# Design review: a minibinder against cyclin-dependent kinase inhibitor 3

The target was cyclin-dependent kinase inhibitor 3.

Target sequence: MKPPSSIQPSCKFKDIRRNIQKDTEELKSYGIQDIFVFCTRGELSKYRVPNLLDFYQQYGITTHHHPIPDGGTPDIASCCEIMEELAICLKNNRKTLIHCYGGLGRSCLVAACLLLYLSDMVSPQQAIDSLRDVRGSGAIQTIKQYNYLHEFRDKLAAHLLSRDSLSRSVSR

Starting binder sequence: MEEKILEKALKIVKRIAKRYGYEDKIDELEKYAKEQFEKGAVIFSRDDDGKIVPVILIILVLIKLAELARRKQ

Folding the sequences together gives this model.
């Protein structure tokens, strides 16, 4: 058996770094101003991009790191924060990318939640179907994610009521 | 801005309009999608191939379509 070629390891490291730079330059060329990253720190290390968030910031991209477990769901408070941040980006016409390496439905889950957050007229199933048109049939990958979407509006309403109750002690 | 992304988005807008029976509103939906895209009211994602797709633009079009259909016929 032989040692791996030194060319291969060297090309691998250069290719990975060059790919991140090319990807970021692509984002800048499309005018992306904000990026939401749902990968955990452990996943960023596994994908050999532990400095990815700092790299985006060096290119002037506002970076929002909201870790969500792979194949999982955020707690409703975290999801509400994500929704509020995304809604602000839309209101201010800031072109935004939502991103997760691994592709196991986390960015699609967030996109579906945002649709349900922005409109009362769209059902959870319609949100899922629309994301399949954009991302493909694997958009929502787990039963946990599916159930989360069907429960989302009720959980969000309860969360907002609880938050309003706590904040009512101080006038706005 | 990069017309490839917009062209892909408009193909998807057409597909959605046809799926839900709104072929007669395709021009209106495409105009709306172009307006949202150009002003920056767009959220993007990467698809399974790593290509940038306008995930929330399509969703905003769907909401607009539902509004047009529900109240005015």
């Amino acid at each position: 058996m032989k040692p791996p070629s030194s060319i291969q390891p060297s090309c691998k490291f250069k290719d990975i770094r060059r790919n991140i730079q090319k990807d970021t330059e692509e984002l800048k060329s499309y005018g992306i101003q904000d990026i939401f990253v749902f990968c955990t720190r452990g996943e960023l290390s596994k994908y050999r991009v532990p400095n990815l968030l700092d790299f985006y910031q060096q290119y002037g991209i506002t970076t929002h790191h909201h870790p969500i477990p792979d194949g999982g769901t955020p707690d409703i408070a975290s999801c509400c924060e994500i929704m509020e941040e995304l809604a602000i980006c839309l209101k201010n016409n800031r072109k935004t990318l939502i991103h997760c390496y691994g592709g196991l439905g986390r960015s699609c889950l967030v996109a579906a939640c945002l649709l349900l957050y922005l409109s009362d007229m769209v059902s959870p199933q319609q949100a899922i179907d629309s994301l399949r048109d954009v991302r493909g049939s694997g958009a929502i990958q787990t039963i946990k994610q599916y159930n989360y979407l069907h429960e989302f509006r009720d959980k969000l309403a309860a969360h907002l009521l609880s938050r309003d109750s706590l904040s009512r002690s101080v006038s706005r | 801005m990069e017309e490839k992304i917009l062209e892909k988005a408009l193909k998807i807008v057409k597909r959605i309009a046809k799926r839900y029976g709104y072929e007669d509103k395709i021009d209106e939906l495409e105009k709306y999608a172009k307006e949202q895209f150009e002003k920056g009211a767009v959220i993007f994602s990467r698809d399974d191939d790593g290509k940038i797709v306008p995930v929330i633009l399509i969703i905003l079009v769907l909401i607009k379509l539902a509004e047009l259909a529900r109240r005015k016929q």

All structures and binding effects described here were predicted by computation, and none was measured.

## S45K

The S45K design scored below the starting sequence, which remained the parent sequence. In the binder's first strand, Ser45 had hydrogen-bonded to target Arg135 and the backbone of target Ile98. Lysine lost those bonds, instead packing against the target's Ile98, Ser107, Cys108 and Arg135 and bonding to Ser107. The long side chain may have crowded the site, and its positive charge lay close to that of Arg135.

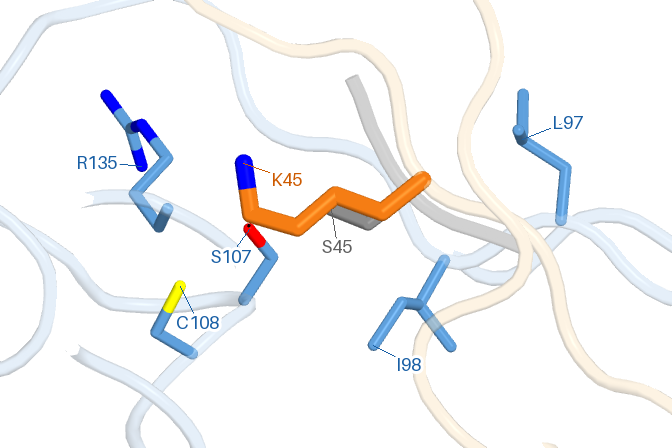
S45K with target Leu97, Ile98, Ser107, Cys108 and Arg135, showing the old side chain in gray, the new one in orange and target residues in blue. In every panel, a dashed line is a polar contact in that particular model; the description keeps to bonds found in a majority of the models.

## D48Q

D48Q left the modelled interaction about as strong as before and was not kept. Asp48, in a binder loop, had only grazed target Arg135, whereas glutamine rested against target Leu104. Neither that contact nor the removal of a negative charge brought an evident net benefit.

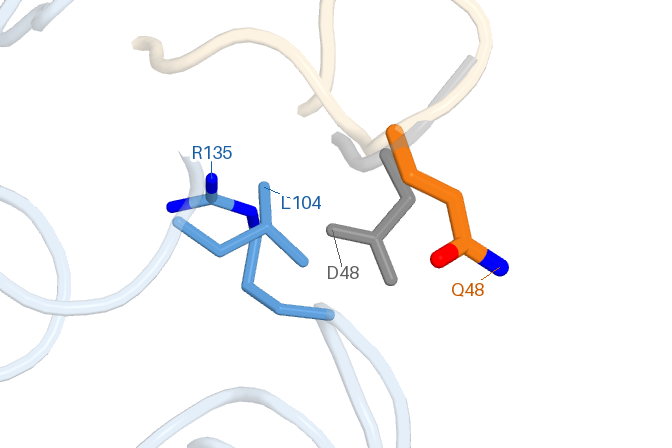
D48Q beside target Leu104 and Arg135.

## R46Y/I52L

With R46Y/I52L the modelled interface improved, and this design became the parent sequence. Arg46, in the binder's first strand, had formed a salt bridge with target Glu26. Tyrosine gave that up to lie against target Leu97 and His99, while retaining a backbone hydrogen bond to target Arg135. In the second strand, Leu52 kept the contacts Ile52 had made with target Leu27 and Tyr30, but not with Glu26. Binder Phe44 also lost contact with Leu97.

An aromatic ring may have suited this partly nonpolar patch better than a flexible, charged side chain. The edits were made together, however, so neither could be credited alone.

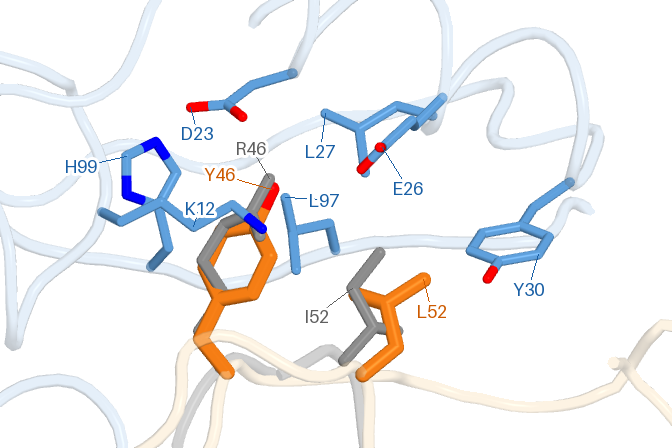
R46Y/I52L among target Glu26, Leu27, Tyr30, Leu97 and His99.

## E67R

The E67R design scored about level with the new parent sequence and was set aside. At this position in the binder's third helix, glutamate and arginine both leaned on target Met121, probably through the hydrocarbon portions of their side chains, which would explain the indifference to charge. Elsewhere, binder Val55 lost contact with target Ala111.

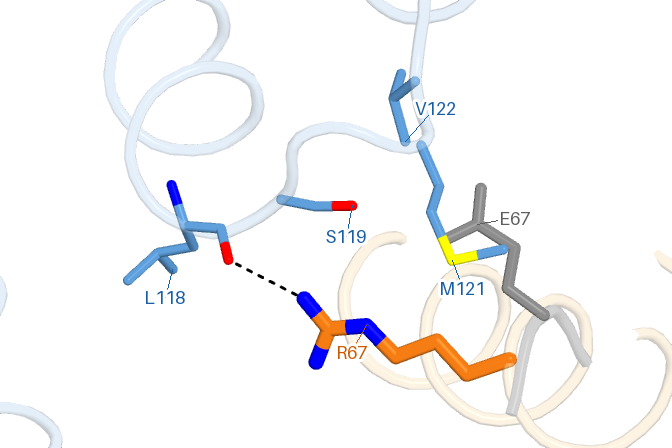
E67R near target Leu118, Ser119, Met121 and Val122.

## F44Y

F44Y made no appreciable difference to the modelled interaction, so phenylalanine stayed. Both residues, in the binder's first strand, touched target Ile32 and formed backbone-to-backbone hydrogen bonds with target Thr96 and Ile98. The added hydroxyl found no partner on the target and left this strand pairing intact. Farther away, binder Glu67 no longer met target Met121.

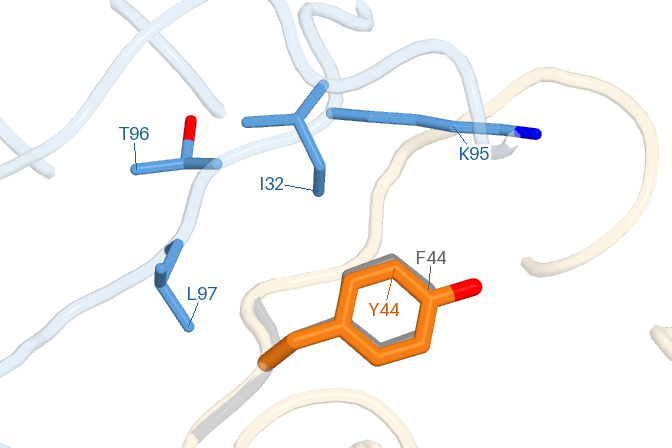
F44Y with target Ile32, Lys95, Thr96 and Leu97.

## F44R/K64A

The modelled interaction got weaker with F44R/K64A, and both edits were dropped. Arg44 preserved the backbone bonds to target Thr96 and Ile98, but lost the packing against target Ile32 and brought a positive charge near target Lys95. The backbone bond from binder Val42 to Thr96 disappeared, as did the contact between binder Glu67 and target Met121.

Position 64, in the third helix, had no steady contact with the target as either lysine or alanine. That made Arg44 the likelier cause, though this design alone could not separate the two.

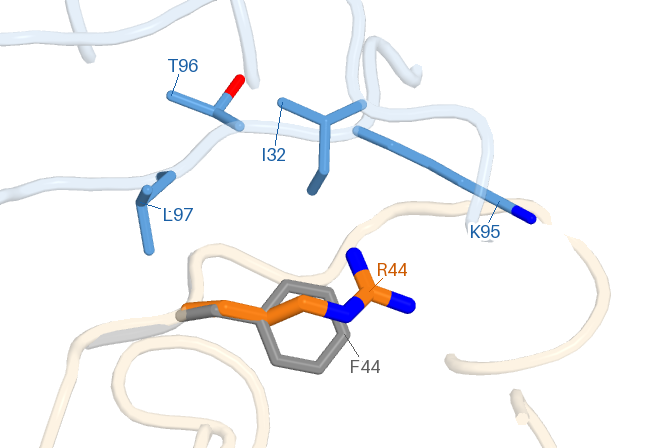
The F44R edit of this pair, with target Ile32, Lys95, Thr96 and Leu97.

## A41S/L57D

A41S/L57D scored much the same as the parent sequence and was not carried forward. Ala41, in the loop before the binder's first strand, had brushed target Leu90 and Asn93, while serine hydrogen-bonded to the Leu90 backbone. Neither leucine nor aspartate at position 57, in the third helix, engaged the target consistently. Both edits may have been neutral, or their effects may have cancelled.

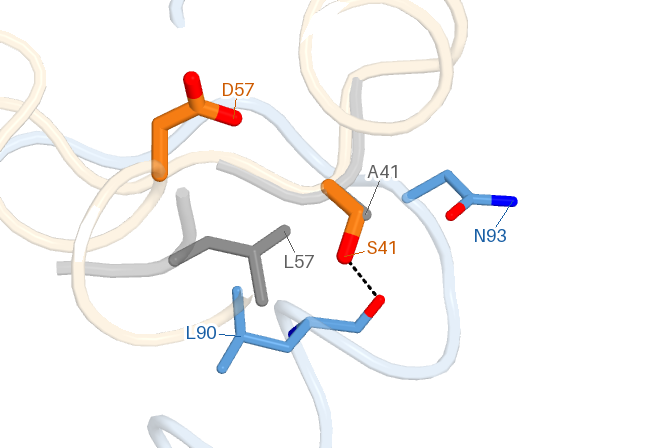
A41S/L57D with target Leu90 and Asn93.

## F44L

With F44L the modelled interface neither improved nor deteriorated, and the parent sequence stood. Leucine lost phenylalanine's contact with target Ile32 but maintained the backbone bonds to target Thr96 and Ile98. This suggested that the aromatic ring and its packing were dispensable while the strands stayed paired.

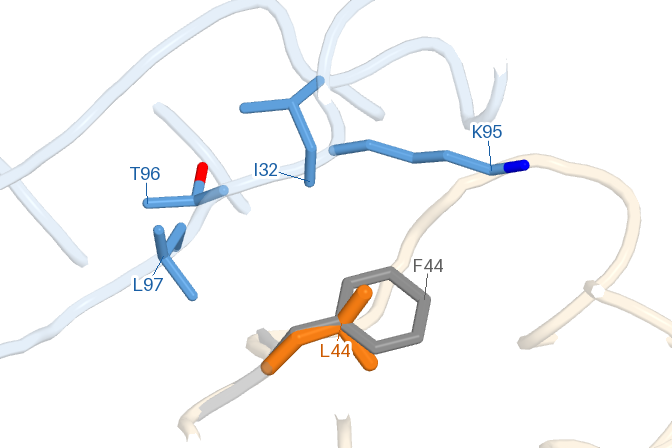
F44L shown with target Ile32, Lys95, Thr96 and Leu97.

## F44R

On its own, F44R scored below the parent sequence and was rejected. Arginine again kept the backbone bonds at position 44, lost target Ile32 and sat near target Lys95. Binder Val42 again lost its backbone bond to target Thr96, and binder Ile43 and Val55 parted from target Leu86 and Ala111, respectively.

K64A was therefore not needed to produce a decline. Since leucine had given up Ile32 without penalty, repulsion from Lys95 and fraying of the strand pairing were the more plausible causes.

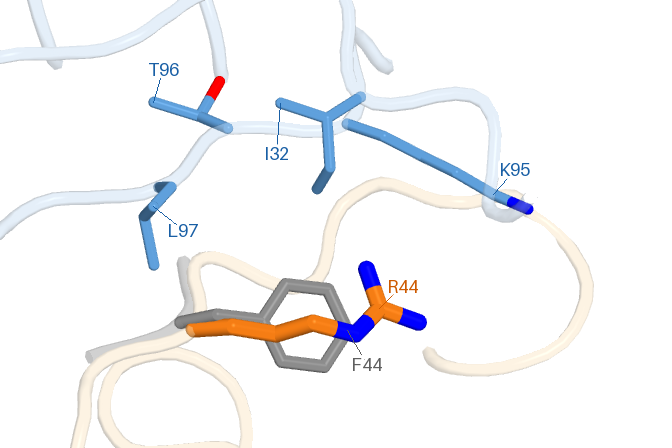
F44R alone, with target Ile32, Lys95, Thr96 and Leu97.

## R19E/L52A

The modelled interface deteriorated with R19E/L52A, which was discarded. Arg19, in the binder's first helix, had formed a salt bridge with target Asp133; glutamate, carrying the same charge as that aspartate, made no lasting target contact. In the second strand, shortening Leu52 to alanine preserved contact with target Tyr30 but lost target Leu27.

Binder Tyr46 picked up Leu27 and binder Phe44 regained target Leu97, while binder Val55 lost target Ala111. The broken salt bridge, the reduced nonpolar coverage or both could have accounted for the result.

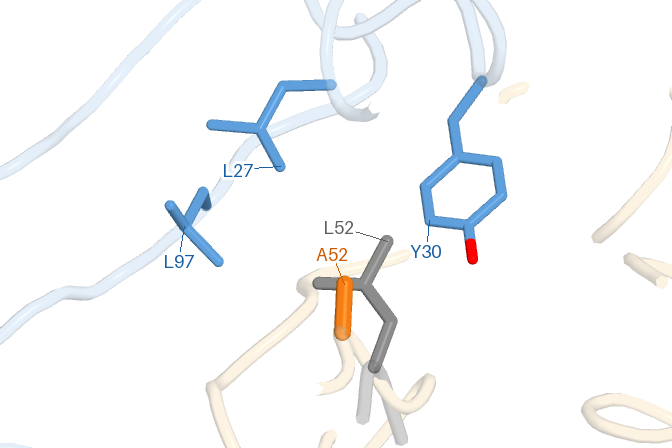
The L52A edit with target Leu27, Tyr30 and Leu97.

## K39Q

The modelled interaction was essentially unchanged by K39Q, and lysine was retained. Lys39, in the binder's second helix, had rested against target Asn93, which glutamine scarcely reached. That contact with a target loop seemed to contribute little.

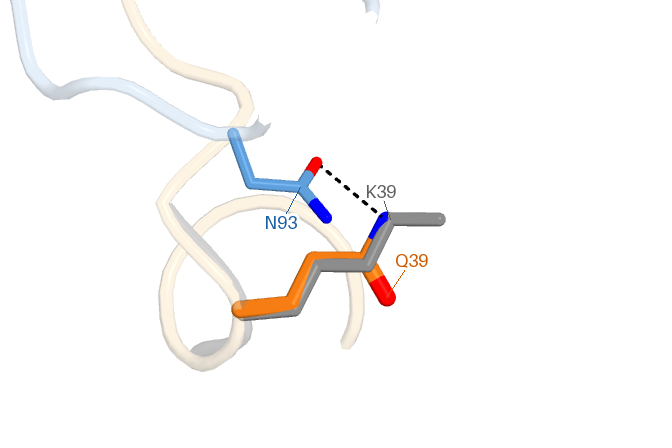
K39Q next to target Asn93.

## F44R/S45E

F44R/S45E scored far below the parent sequence and was not adopted. Arg44 once more traded packing on target Ile32 for a position near target Lys95. Its strand neighbor Ser45 had hydrogen-bonded to target Arg135; glutamate formed a salt bridge there, bonded to target Ser107, and pressed against both residues and target Ile98. Binder Ile43 and Val55 lost the same contacts as with F44R alone.

The drop exceeded that of F44R alone, implicating Glu45, at least alongside Arg44. Lysine had also fared poorly at position 45, so size seemed a better explanation than the sign of the charge. Fitting a long, charged side chain here may have cost more than its new bonds returned.

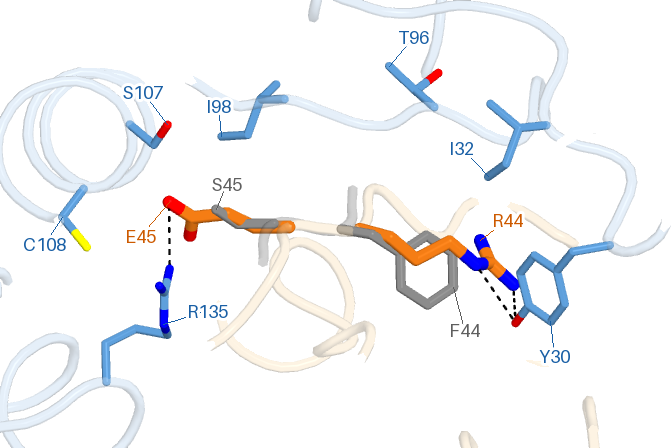
F44R/S45E among target Ile32, Thr96, Ile98, Ser107 and Arg135.

## D48L

The D48L design scored on a par with the parent sequence, which was kept. Leucine settled against target Leu104, which the binder's loop aspartate had only skimmed. As with glutamine earlier, closer contact with Leu104 gave no predicted advantage.

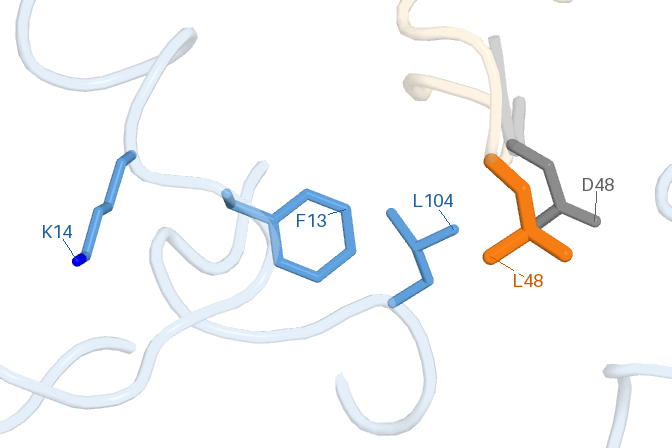
D48L near target Phe13, Lys14 and Leu104.

## A41P

A41P made the modelled interaction stronger and joined R46Y/I52L in the parent sequence. The loop residue's own contacts did not explain this: alanine had lightly touched target Leu90 and Asn93, and proline made only glancing contact with target Lys95.

Elsewhere, binder Arg15, Ile16 and Val42 gained packing against target Asp133, Ser130 and Leu90, respectively. Binder Glu2 lost a salt bridge to Lys95, and binder Ile43 and Val55 lost target Leu86 and Ala111. Proline restricts the backbone, so it may have set the loop in a shape that seated the binder more favorably.

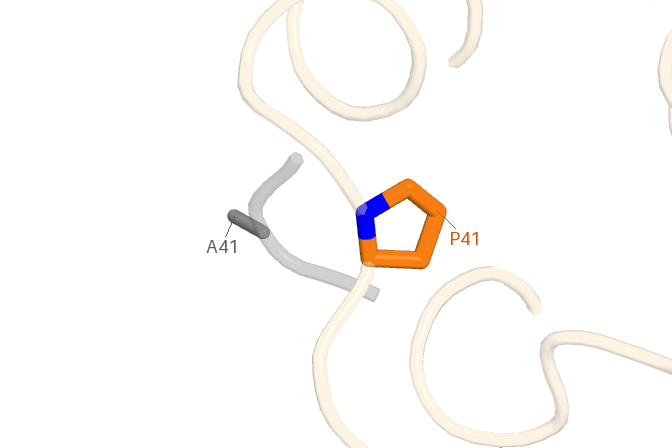
A41P, with the old binder laid onto the new pose and no target residue close enough to be drawn.

## L62T

The modelled interface improved with L62T, and the edit was kept. Leu62, in the binder's third helix, had packed against target Leu115 and Ser130. Threonine held both contacts, added target Val122 and hydrogen-bonded to Ser130. Its methyl and hydroxyl groups plausibly matched a site where nonpolar and polar surfaces met.

In the first helix, Arg15 exchanged packing on target Asp133 for a hydrogen bond to its backbone, and Arg19 gained contact with target Asp129. Binder Ile63 lost contact with Leu115.

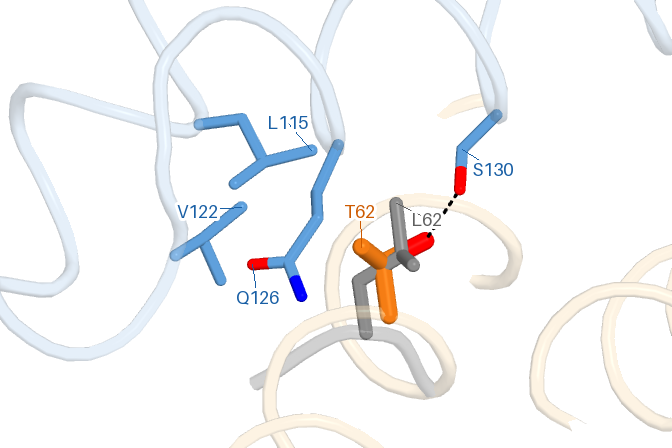
L62T with target Leu115, Val122, Gln126 and Ser130.

## The final design: A41P/R46Y/I52L/L62T

The best design carried A41P/R46Y/I52L/L62T. It scored far above the starting sequence, and its interface was predicted with confidence.

Final binder sequence: MEEKILEKALKIVKRIAKRYGYEDKIDELEKYAKEQFEKGPVIFSYDDDGKLVPVILIILVTIKLAELARRKQ

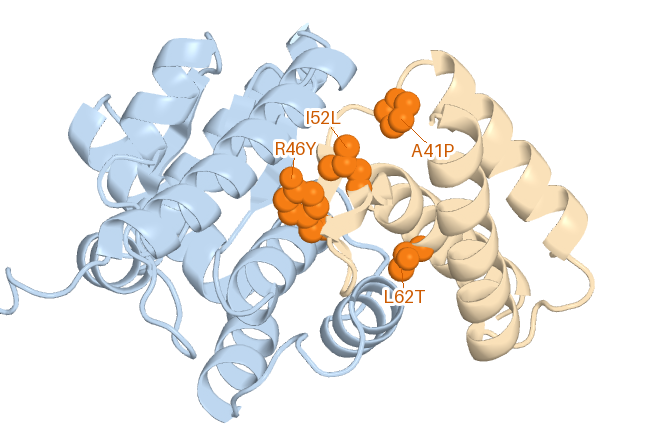
The whole final complex, with the target in pale blue, the binder in pale orange and side chains that differ from the start as orange spheres.

## What the predictions favored

The predictions favored a binder strand paired with the target's strand, through backbone bonds from Val42 and Phe44 to target Thr96 and from Phe44 to target Ile98. Nonpolar side chains surrounded this pairing. Binder Ile43 and Ile56 covered target Leu90, Ile59 met target Leu114 and Leu115, and Ile12, Val53 and Ile58 gathered around target Val134, although none of these six was varied.

Among the edited binder positions, the preferences were proline at 41 and a small side chain able to hydrogen-bond, threonine, at 62. Tyr46 and Leu52 were favored as a pair, covering target Leu97, His99, Leu27 and Tyr30. Binder Arg15 and Arg19 supplied polar partners for target Asp133. Position 44 accepted phenylalanine, tyrosine or leucine, and the edits tried at 39, 48 and 67 made little difference.

The predictions disfavored arginine at binder position 44 beside target Lys95, long charged replacements for Ser45, and reversing the charge of Arg19 while shortening Leu52. Added contacts alone were a poor guide: at position 45, the modelled interaction was stronger with the small serine than with side chains that touched more of the target.